# Reshaping a minibinder for 7,8-dihydroneopterin aldolase

The target was 7,8-dihydroneopterin aldolase from the Bacteroidota/Chlorobiota group.

Target sequence: MKIKGSSISLNDIKFHSKIGLYDFEKEEGNDFIVNISVQTDDLEYDDNISSTVDYGNLYEIIKSEMGKESNLIETVAHNISSRIHKEIESVNNCKLEIIKVKPPLDGEVGSSRFKLETNK

Starting binder sequence: SMERFLKELRNKGFFRWLASQLKYLSPEDRRALRRVLKYLRKIAKDGKNIDAFKKAIKELKKLKKNKDLDPSFAGAVRYLLKKSKKFLRILEQ

Predicted structure:
Amino acid sequence: MKIKGSSISLNDIKFHSKIGLYDFEKEEGNDFIVNISVQTDDLEYDDNISSTVDYGNLYEIIKSEMGKESNLIETVAHNISSRIHKEIESVNNCKLEIIKVKPPLDGEVGSSRFKLETNK
Amino acid sequence: SMERFLKELRNKGFFRWLASQLKYLSPEDRRALRRVLKYLRKIAKDGKNIDAFKKAIKELKKLKKNKDLDPSFAGAVRYLLKKSKKFLRILEQ
Repeated sequence: MKIKGSSISLNDIKFHSKIGLYDFEKEEGNDFIVNISVQTDDLEYDDNISSTVDYGNLYEIIKSEMGKESNLIETVAHNISSRIHKEIESVNNCKLEIIKVKPPLDGEVGSSRFKLETNK
Repeated sequence: SMERFLKELRNKGFFRWLASQLKYLSPEDRRALRRVLKYLRKIAKDGKNIDAFKKAIKELKKLKKNKDLDPSFAGAVRYLLKKSKKFLRILEQ
């Protein structure tokens, strides 16, 4: 058996975060959904957490960056991806998506979305 | 700070977005929001207008009771109410 690659994903991670340009957004926050998928080639299949990407660490990076005040989801996405590649060396590709639910636009917009794909 | 609050109230994009919420509201809530917009404009022109603060707070409290508001608009209502109460207390000292 030859493994071509593998990915580990966290889906539909919900946050209430102070990200946005308006002061009310920085004060009261907005609702966000984060999706992430990371790829690695160097898994060991010995039933040890140290032999895989620890999604607990992945989640803590996301939680930390989503907890910071920011103007733009693009900035937060960049910082999450940057930290993942720096702190989790086995990750060779990261696909990240940040969704802002019900953005303050004057039309009927259900969400806005930023996707970022990064390589080591 | 009061200066940062007044800057937000002078932001035409913010007021345009608030006004866009009128069409999603019941008649009573629409009337309340129109009054909020009126009094916030007075505050934006004169940040020491105690009467405008009191009237805006009254109407904002009516809007806050509606639990079906769009989440972003509900957040804006809470923000405006919180800031209006804070600066009214400062002005009355």

All structures and binding effects here are computed predictions, not measurements.

## The surface around target Asp23 and Phe24

Putting Arg4→Met and Phe14→Tyr into the binder lowered its predicted affinity. Arg4, on helix 1, had formed a salt bridge with target Asp23, while Phe14, on helix 2, had rested against target Tyr22 and Phe24. The variant could not be placed reliably on the target, so either the lost charge or the added hydroxyl might have been responsible.

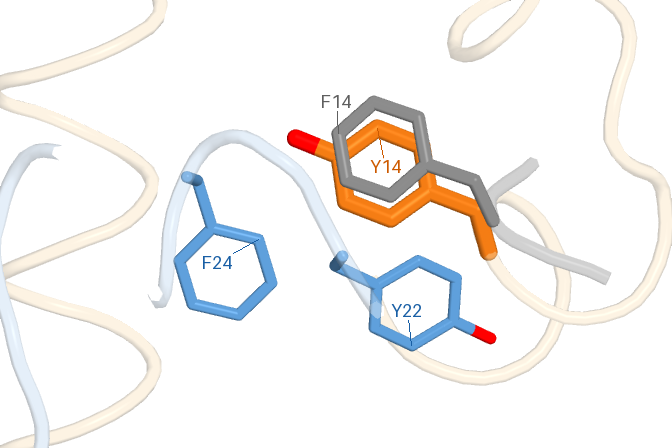
Phe14→Tyr beside target Tyr22 and Phe24, with the old side chain in gray, the new one in orange and target residues in blue. Here and below, any dashes link polar atoms that lie close in one sampled model; only those that persist from model to model count as bonds in the text.

For Glu8→Asp with Arg78→Leu, the prediction was far weaker binding. Glu8 had hydrogen-bonded to the backbone of target Asp23, and Arg78, on helix 5, had paired with target Glu28. No dependable complex emerged, but aspartate has a shorter reach and leucine cannot form a salt bridge, so both contacts may have suffered.

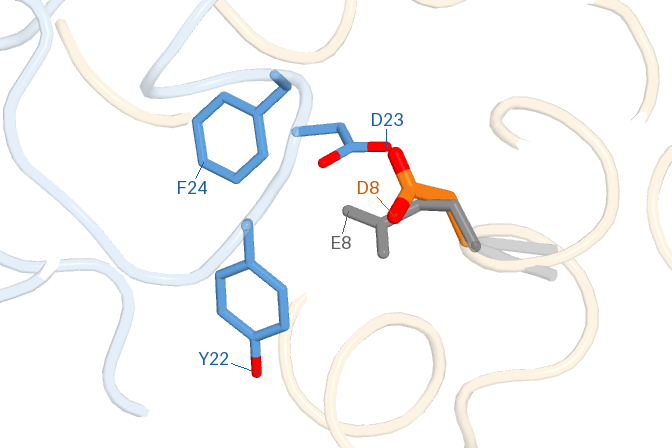
Glu8→Asp near target Tyr22, Asp23 and Phe24.

With Asn11→Asp and Lys83→Tyr included, the binder was expected to track the running best closely, and neither was kept. Loop position 11 only grazed target Tyr22 in either form. Tyr83 replaced the lysine's salt bridge to target Glu27 with a hydrogen bond, apparently a tolerable exchange. Elsewhere, binder Lys82 lost its bridge to target Glu28, while Glu8 gained a bond to the backbone of target Phe24.

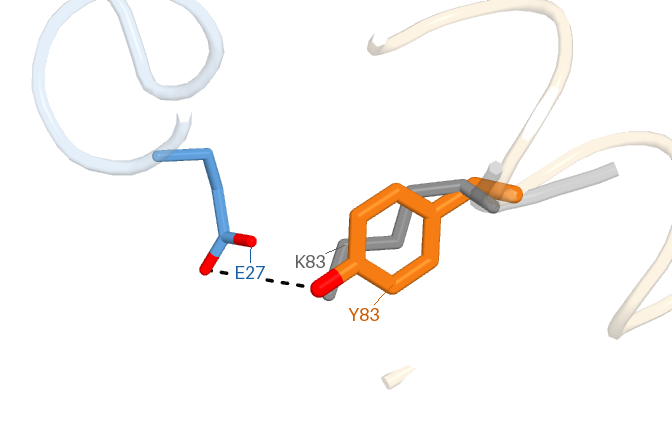
Lys83→Tyr beside target Glu27.

When Glu8→Trp, Trp17→Met and Gly75→Tyr went in, predicted affinity fell sharply and the binding geometry became uncertain. Trp17 had lain against target Phe24, Pro104 and Leu105, a nonpolar patch that a flexible methionine might cover poorly. The variant also replaced the hydrogen-bonding Glu8 and put a large ring where Gly75 had skimmed target Phe24 and Glu28, so no single cause stood out.

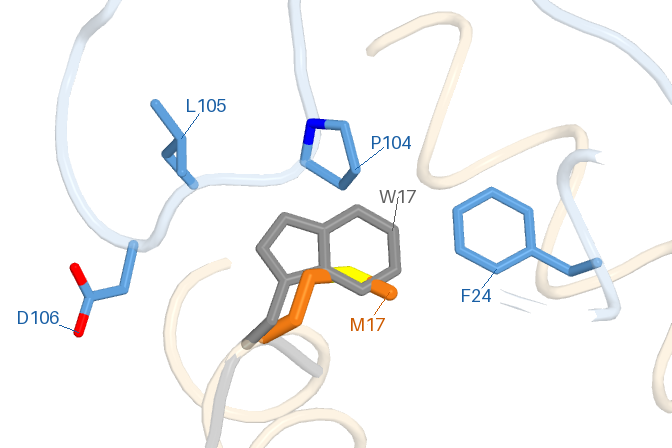
Trp17→Met, with the variant laid onto the earlier design's pose, near target Phe24, Pro104, Leu105 and Asp106.

The computed call on Gly75→His with Tyr79→His was far worse, with no trustworthy pose. Tyr79, a helical turn from Gly75, had stretched across target Asp23, Phe24 and Glu27. The smaller, more polar histidine may have filled that space badly, although added bulk at position 75 could also have contributed.

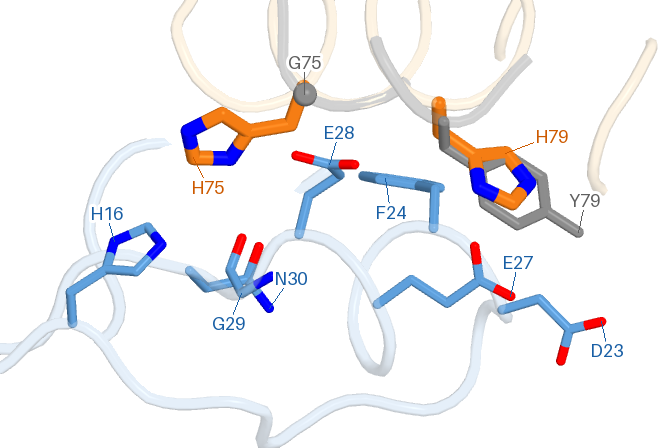
Tyr79→His and Gly75→His near target Asp23, Phe24, Glu27 and Glu28.

## Helix 2 and the target's Asp106 loop

Carrying Arg16→Lys and Ser20→Asn, the binder was predicted to roughly match the running best, which remained the starting design. Lys16 did not keep the arginine's salt bridge to target Asp106, but Asn20 hydrogen-bonded to that residue. Binder Ser72 settled against target Phe24 and Pro104 as Asp70 let go of target Lys102. Gains and losses seemed to cancel.

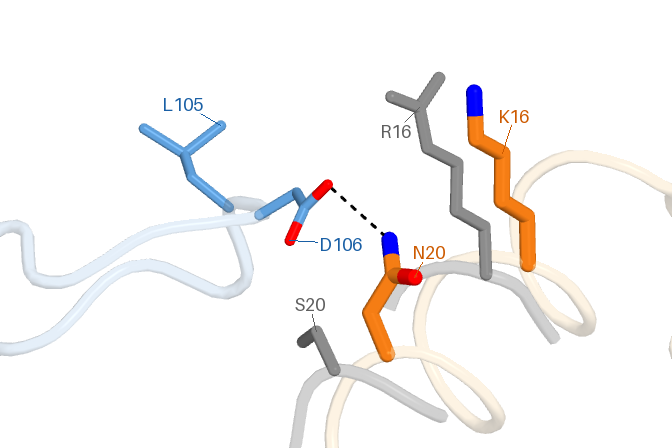
Ser20→Asn and Arg16→Lys beside target Leu105 and Asp106.

Introducing Phe14→Val, Arg16→Ala and Tyr79→Asn cut predicted affinity steeply. All three side chains shrank, removing the rings that had met target Phe24 and the charge that had paired with target Asp106. Lost packing was a plausible cause, though there was no reliable structure to confirm it.

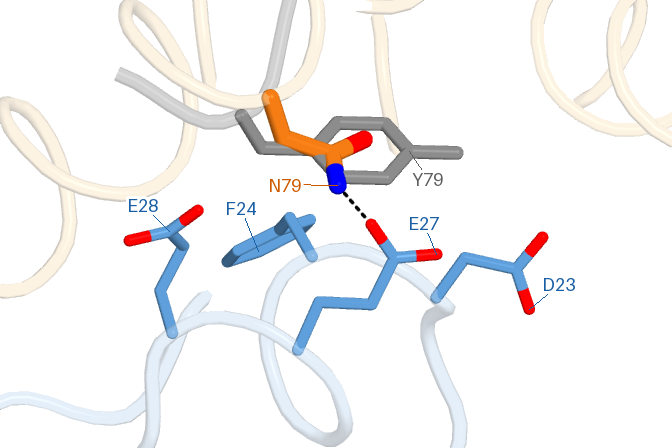
Tyr79→Asn near target Asp23, Phe24, Glu27 and Glu28.

For Ser20→Tyr with Tyr24→Arg, the prediction was tighter binding, and this variant became the running best. Ser20 had touched only target Asp106, whereas Tyr20 extended along target Gly107 and Glu108 too, hydrogen-bonding to the glutamate's backbone and side chain. Binder position 24 switched from packing against that glutamate to forming a salt bridge with it. Both residues suited an acidic loop, and either could have supplied the gain. Binder Glu8 also picked up a bond to the backbone of target Phe24.

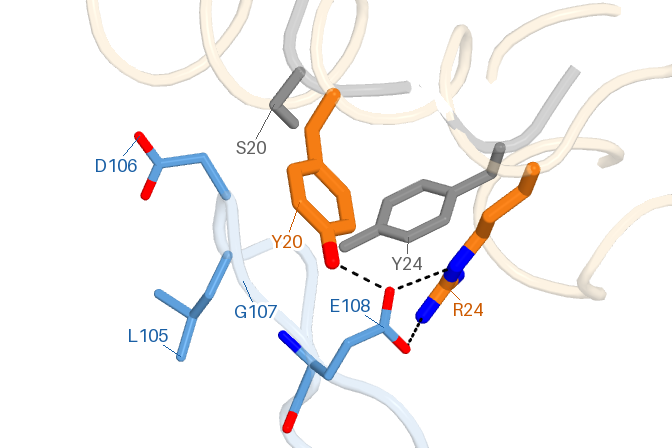
Ser20→Tyr and Tyr24→Arg along target Leu105, Asp106, Gly107 and Glu108.

## The contacts at target Asp23 and Lys102

With Arg4→Tyr and Asp70→Trp present, the binder was expected to underperform the running best. Tyr4 made no lasting contact where arginine had paired with target Asp23. In the loop before helix 5, Trp70 and neighboring Pro71 leaned on target Lys102, but the aspartate's salt bridge was gone, as was Glu8's newly gained bond. The added packing apparently did not repay those losses.

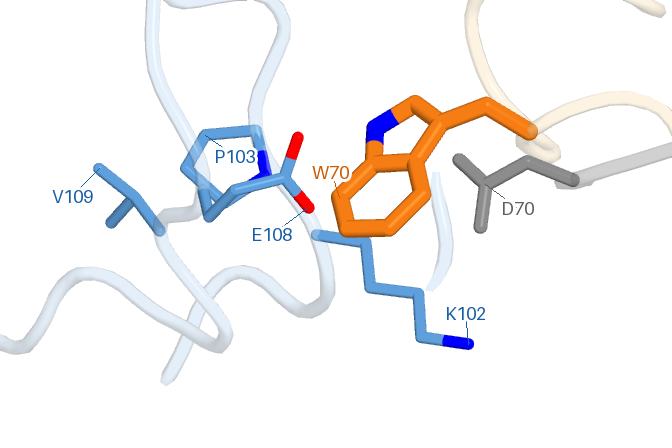
Asp70→Trp near target Lys102 and Pro103.

When Glu8→Leu, Tyr20→Ser and Ser72→Thr went in, predicted affinity rose, and all three were carried forward. Leu8 gave up hydrogen bonds to the target backbone but stayed against target Tyr22 and removed a negative charge from beside target Asp23. Thr72 kept serine's bond to the backbone of target Lys102, added one to that of Val101 and, with its extra methyl group, nestled against target Phe24, Lys102 and Pro104. Less repulsion and closer packing may have outweighed the retreat of position 20 to target Asp106 alone.

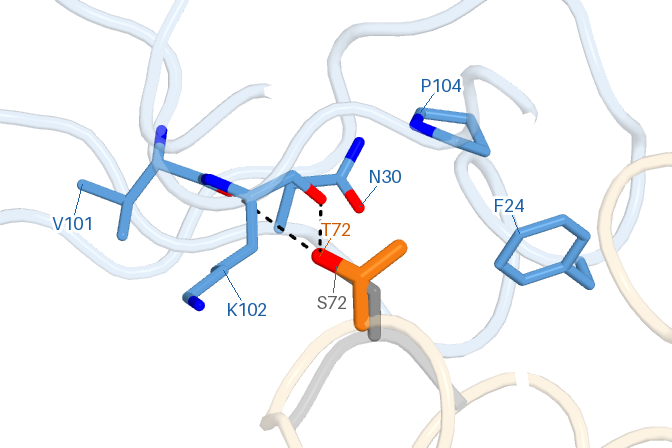
Ser72→Thr among target Phe24, Val101, Lys102 and Pro104.

## Helix 5 and target Glu27 and Glu28

Arg24→Val, Gly75→Gln and Tyr79→Gly drew a prediction of far weaker binding, without a credible pose. Arg24 had by then been bonding to the backbone of target Gly107, which valine's side chain cannot do, and Gln75 added bulk near target Glu28. The likelier problem was Gly79, which left no side chain to cover target Asp23, Phe24 and Glu27 and could also have loosened the helix.

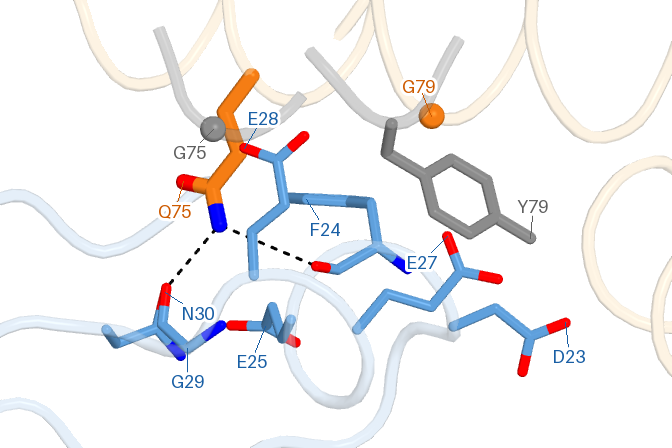
Gly75→Gln and Tyr79→Gly near target Asp23, Phe24, Glu27 and Glu28.

With Tyr79→Ile and Lys83→Asn included, the binder was expected to fall far behind the running best, and its placement was unresolved. Isoleucine is hydrophobic but lacks the flat ring that had met target Phe24, so shape may have mattered. Asn83 also gave up the charge that had paired with target Glu27.

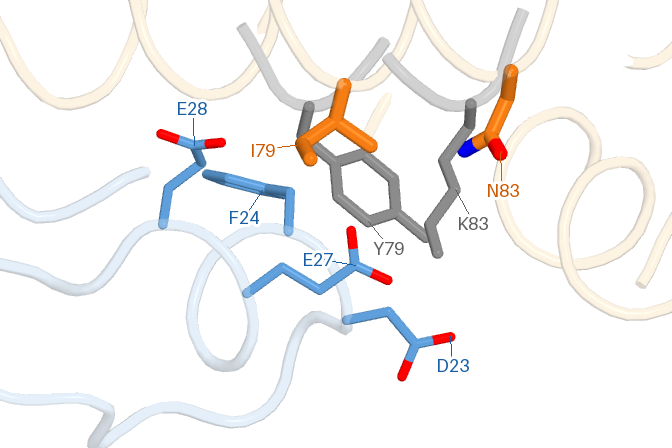
Tyr79→Ile and Lys83→Asn near target Asp23, Phe24, Glu27 and Glu28.

The computed call on Arg24→Asp with Arg78→Lys was no real difference, so the running best stood. Lys78 preserved the salt bridge to target Glu28 and packed against it, suggesting that either positive residue could serve. Asp24 lost the bond to target Gly107, and binder Asp70 lost its bridge to target Lys102, at little apparent net cost.

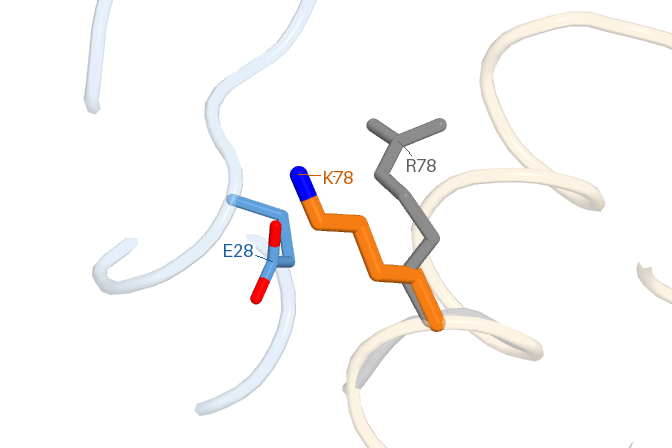
Arg78→Lys beside target Glu28.

## The target-facing side of helix 2

Putting Phe14→Asn and Arg24→Met into the binder lowered predicted affinity greatly and left no convincing complex. Since the bond from position 24 to target Gly107 had just seemed dispensable, suspicion fell on Asn14. A small polar amide is a poor substitute for a ring lying against target Tyr22 and Phe24.

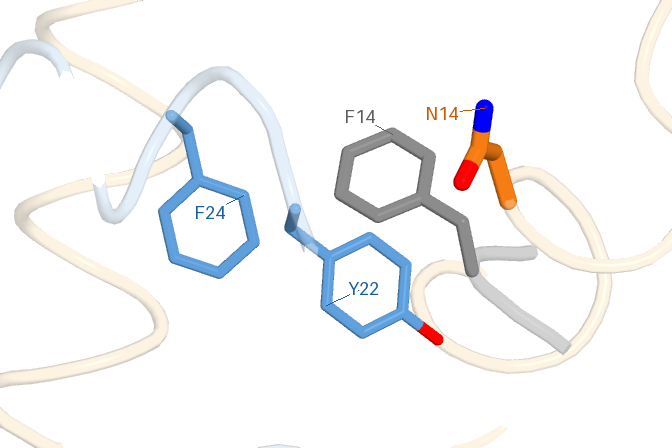
Phe14→Asn beside target Tyr22 and Phe24.

Carrying Arg24→Asp and Val77→Ile, the binder was expected to stay level with the running best, and neither was adopted. Asp24 again dropped the bond to target Gly107, while position 77 had no persistent target contact before or after. Neither site appeared to contribute much.

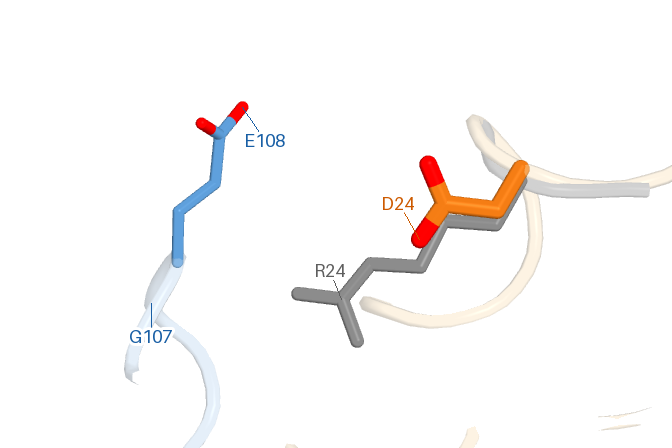
Arg24→Asp near target Gly107 and Glu108.

When Leu9→Ile and Trp17→Tyr went in, predicted affinity rose, giving a new running best. Position 9 stayed out of the interface. Tyr17 held on to target Pro104 and Leu105 but no longer reached Phe24. Meanwhile, binder Leu8 gained contact with target Phe24, and target Asp23 gained packing from binder Arg4 and a hydrogen bond from Tyr79. The smaller ring, or a shift within helix 1 caused by Ile9, may have let the binder sit more snugly.

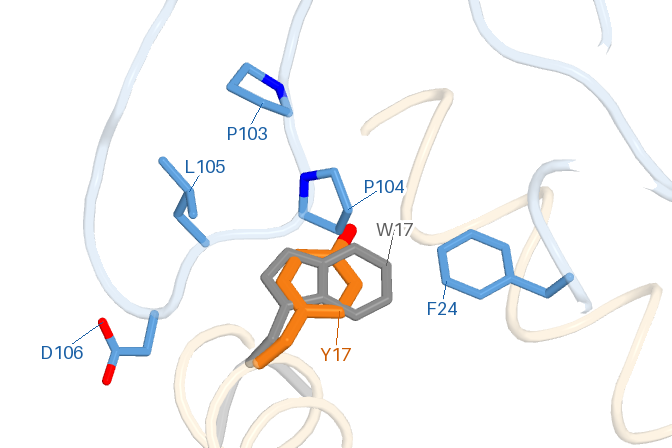
Trp17→Tyr near target Phe24, Pro104 and Leu105.

## The target stretch from Tyr22 to Asp31

For Leu8→Glu, Gly75→Arg and Lys82→Arg, the prediction was little change, and none was retained. Glu8 recovered its bonds to the target backbone but again placed like charge beside target Asp23. Arg75 reached target His16, Glu28 and Gly29 and formed a salt bridge with target Asp31, while Arg82 kept lysine's bridges to target Glu27 and Glu28. Position 75 could evidently hold a large residue, though any benefit may have been offset at position 8.

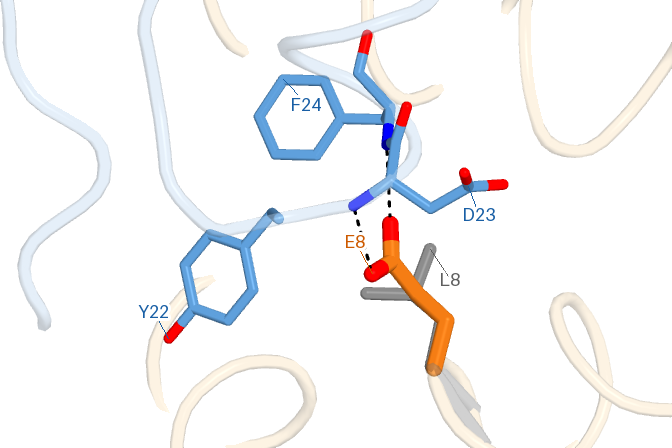
Leu8→Glu near target Tyr22, Asp23 and Phe24.

With Gly13→Ser and Tyr79→Glu included, the binder was expected to trail the running best badly. Gly13 had only brushed target Tyr22, whereas Tyr79 had been closely engaged with target Asp23, Phe24 and Glu27. No reliable pose was found, but swapping that ring for a negative charge among acidic target residues probably cost packing and added repulsion.

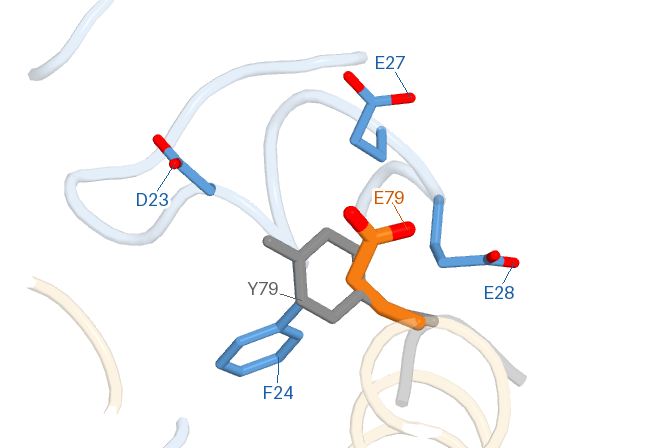
Tyr79→Glu near target Asp23, Phe24, Glu27 and Glu28.

Putting Arg4→Met and Phe14→Tyr into this running best lowered predicted affinity, as it had in the starting design. This time the contacts could be read. Tyr14 kept phenylalanine's contacts with target Tyr22 and Phe24, while Met4 scarcely reached target Asp23 and binder Leu8 slipped off target Phe24. The lost salt bridge looked the likelier cause, although the two mutations were never separated.

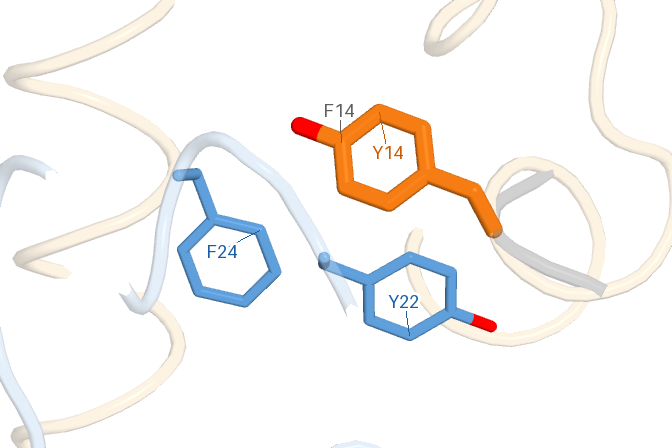
Phe14→Tyr beside target Tyr22 and Phe24.

## The interface as a whole

The best design overall carried Glu8→Leu, Leu9→Ile, Trp17→Tyr, Tyr24→Arg and Ser72→Thr. It was predicted to bind far better than the start, with a confidently modeled interface.

Final binder sequence: SMERFLKLIRNKGFFRYLASQLKRLSPEDRRALRRVLKYLRKIAKDGKNIDAFKKAIKELKKLKKNKDLDPTFAGAVRYLLKKSKKFLRILEQ

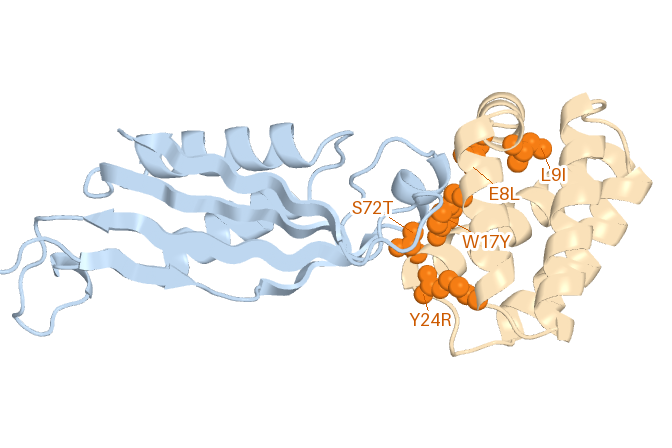
The final complex, with the target in pale blue, the binder in pale orange and side chains that differ from the start as orange spheres.

The predictions favored a binder that covered target Tyr22, Phe24, Pro104 and Leu105 with nonpolar surface. Aromatic rings at binder positions 14 and 79 appeared central: every variant that replaced Tyr79 or removed the ring at 14 fared far worse, though each carried other mutations too. Around them, the preferred designs had leucine at 8, tyrosine at 17 and a threonine at 72 that could both pack and hydrogen-bond to the target backbone.

At the acidic rim, the predictions favored arginine at binder position 4 for target Asp23 and a positive residue at 78 for target Glu28, supported by Lys82. Binder positions 16, 20, 24 and 83 were more forgiving. The changes to avoid were smaller or acidic replacements for the central rings and loss of the positive charge at 4 or 78, with a weaker case against an acidic residue at 8.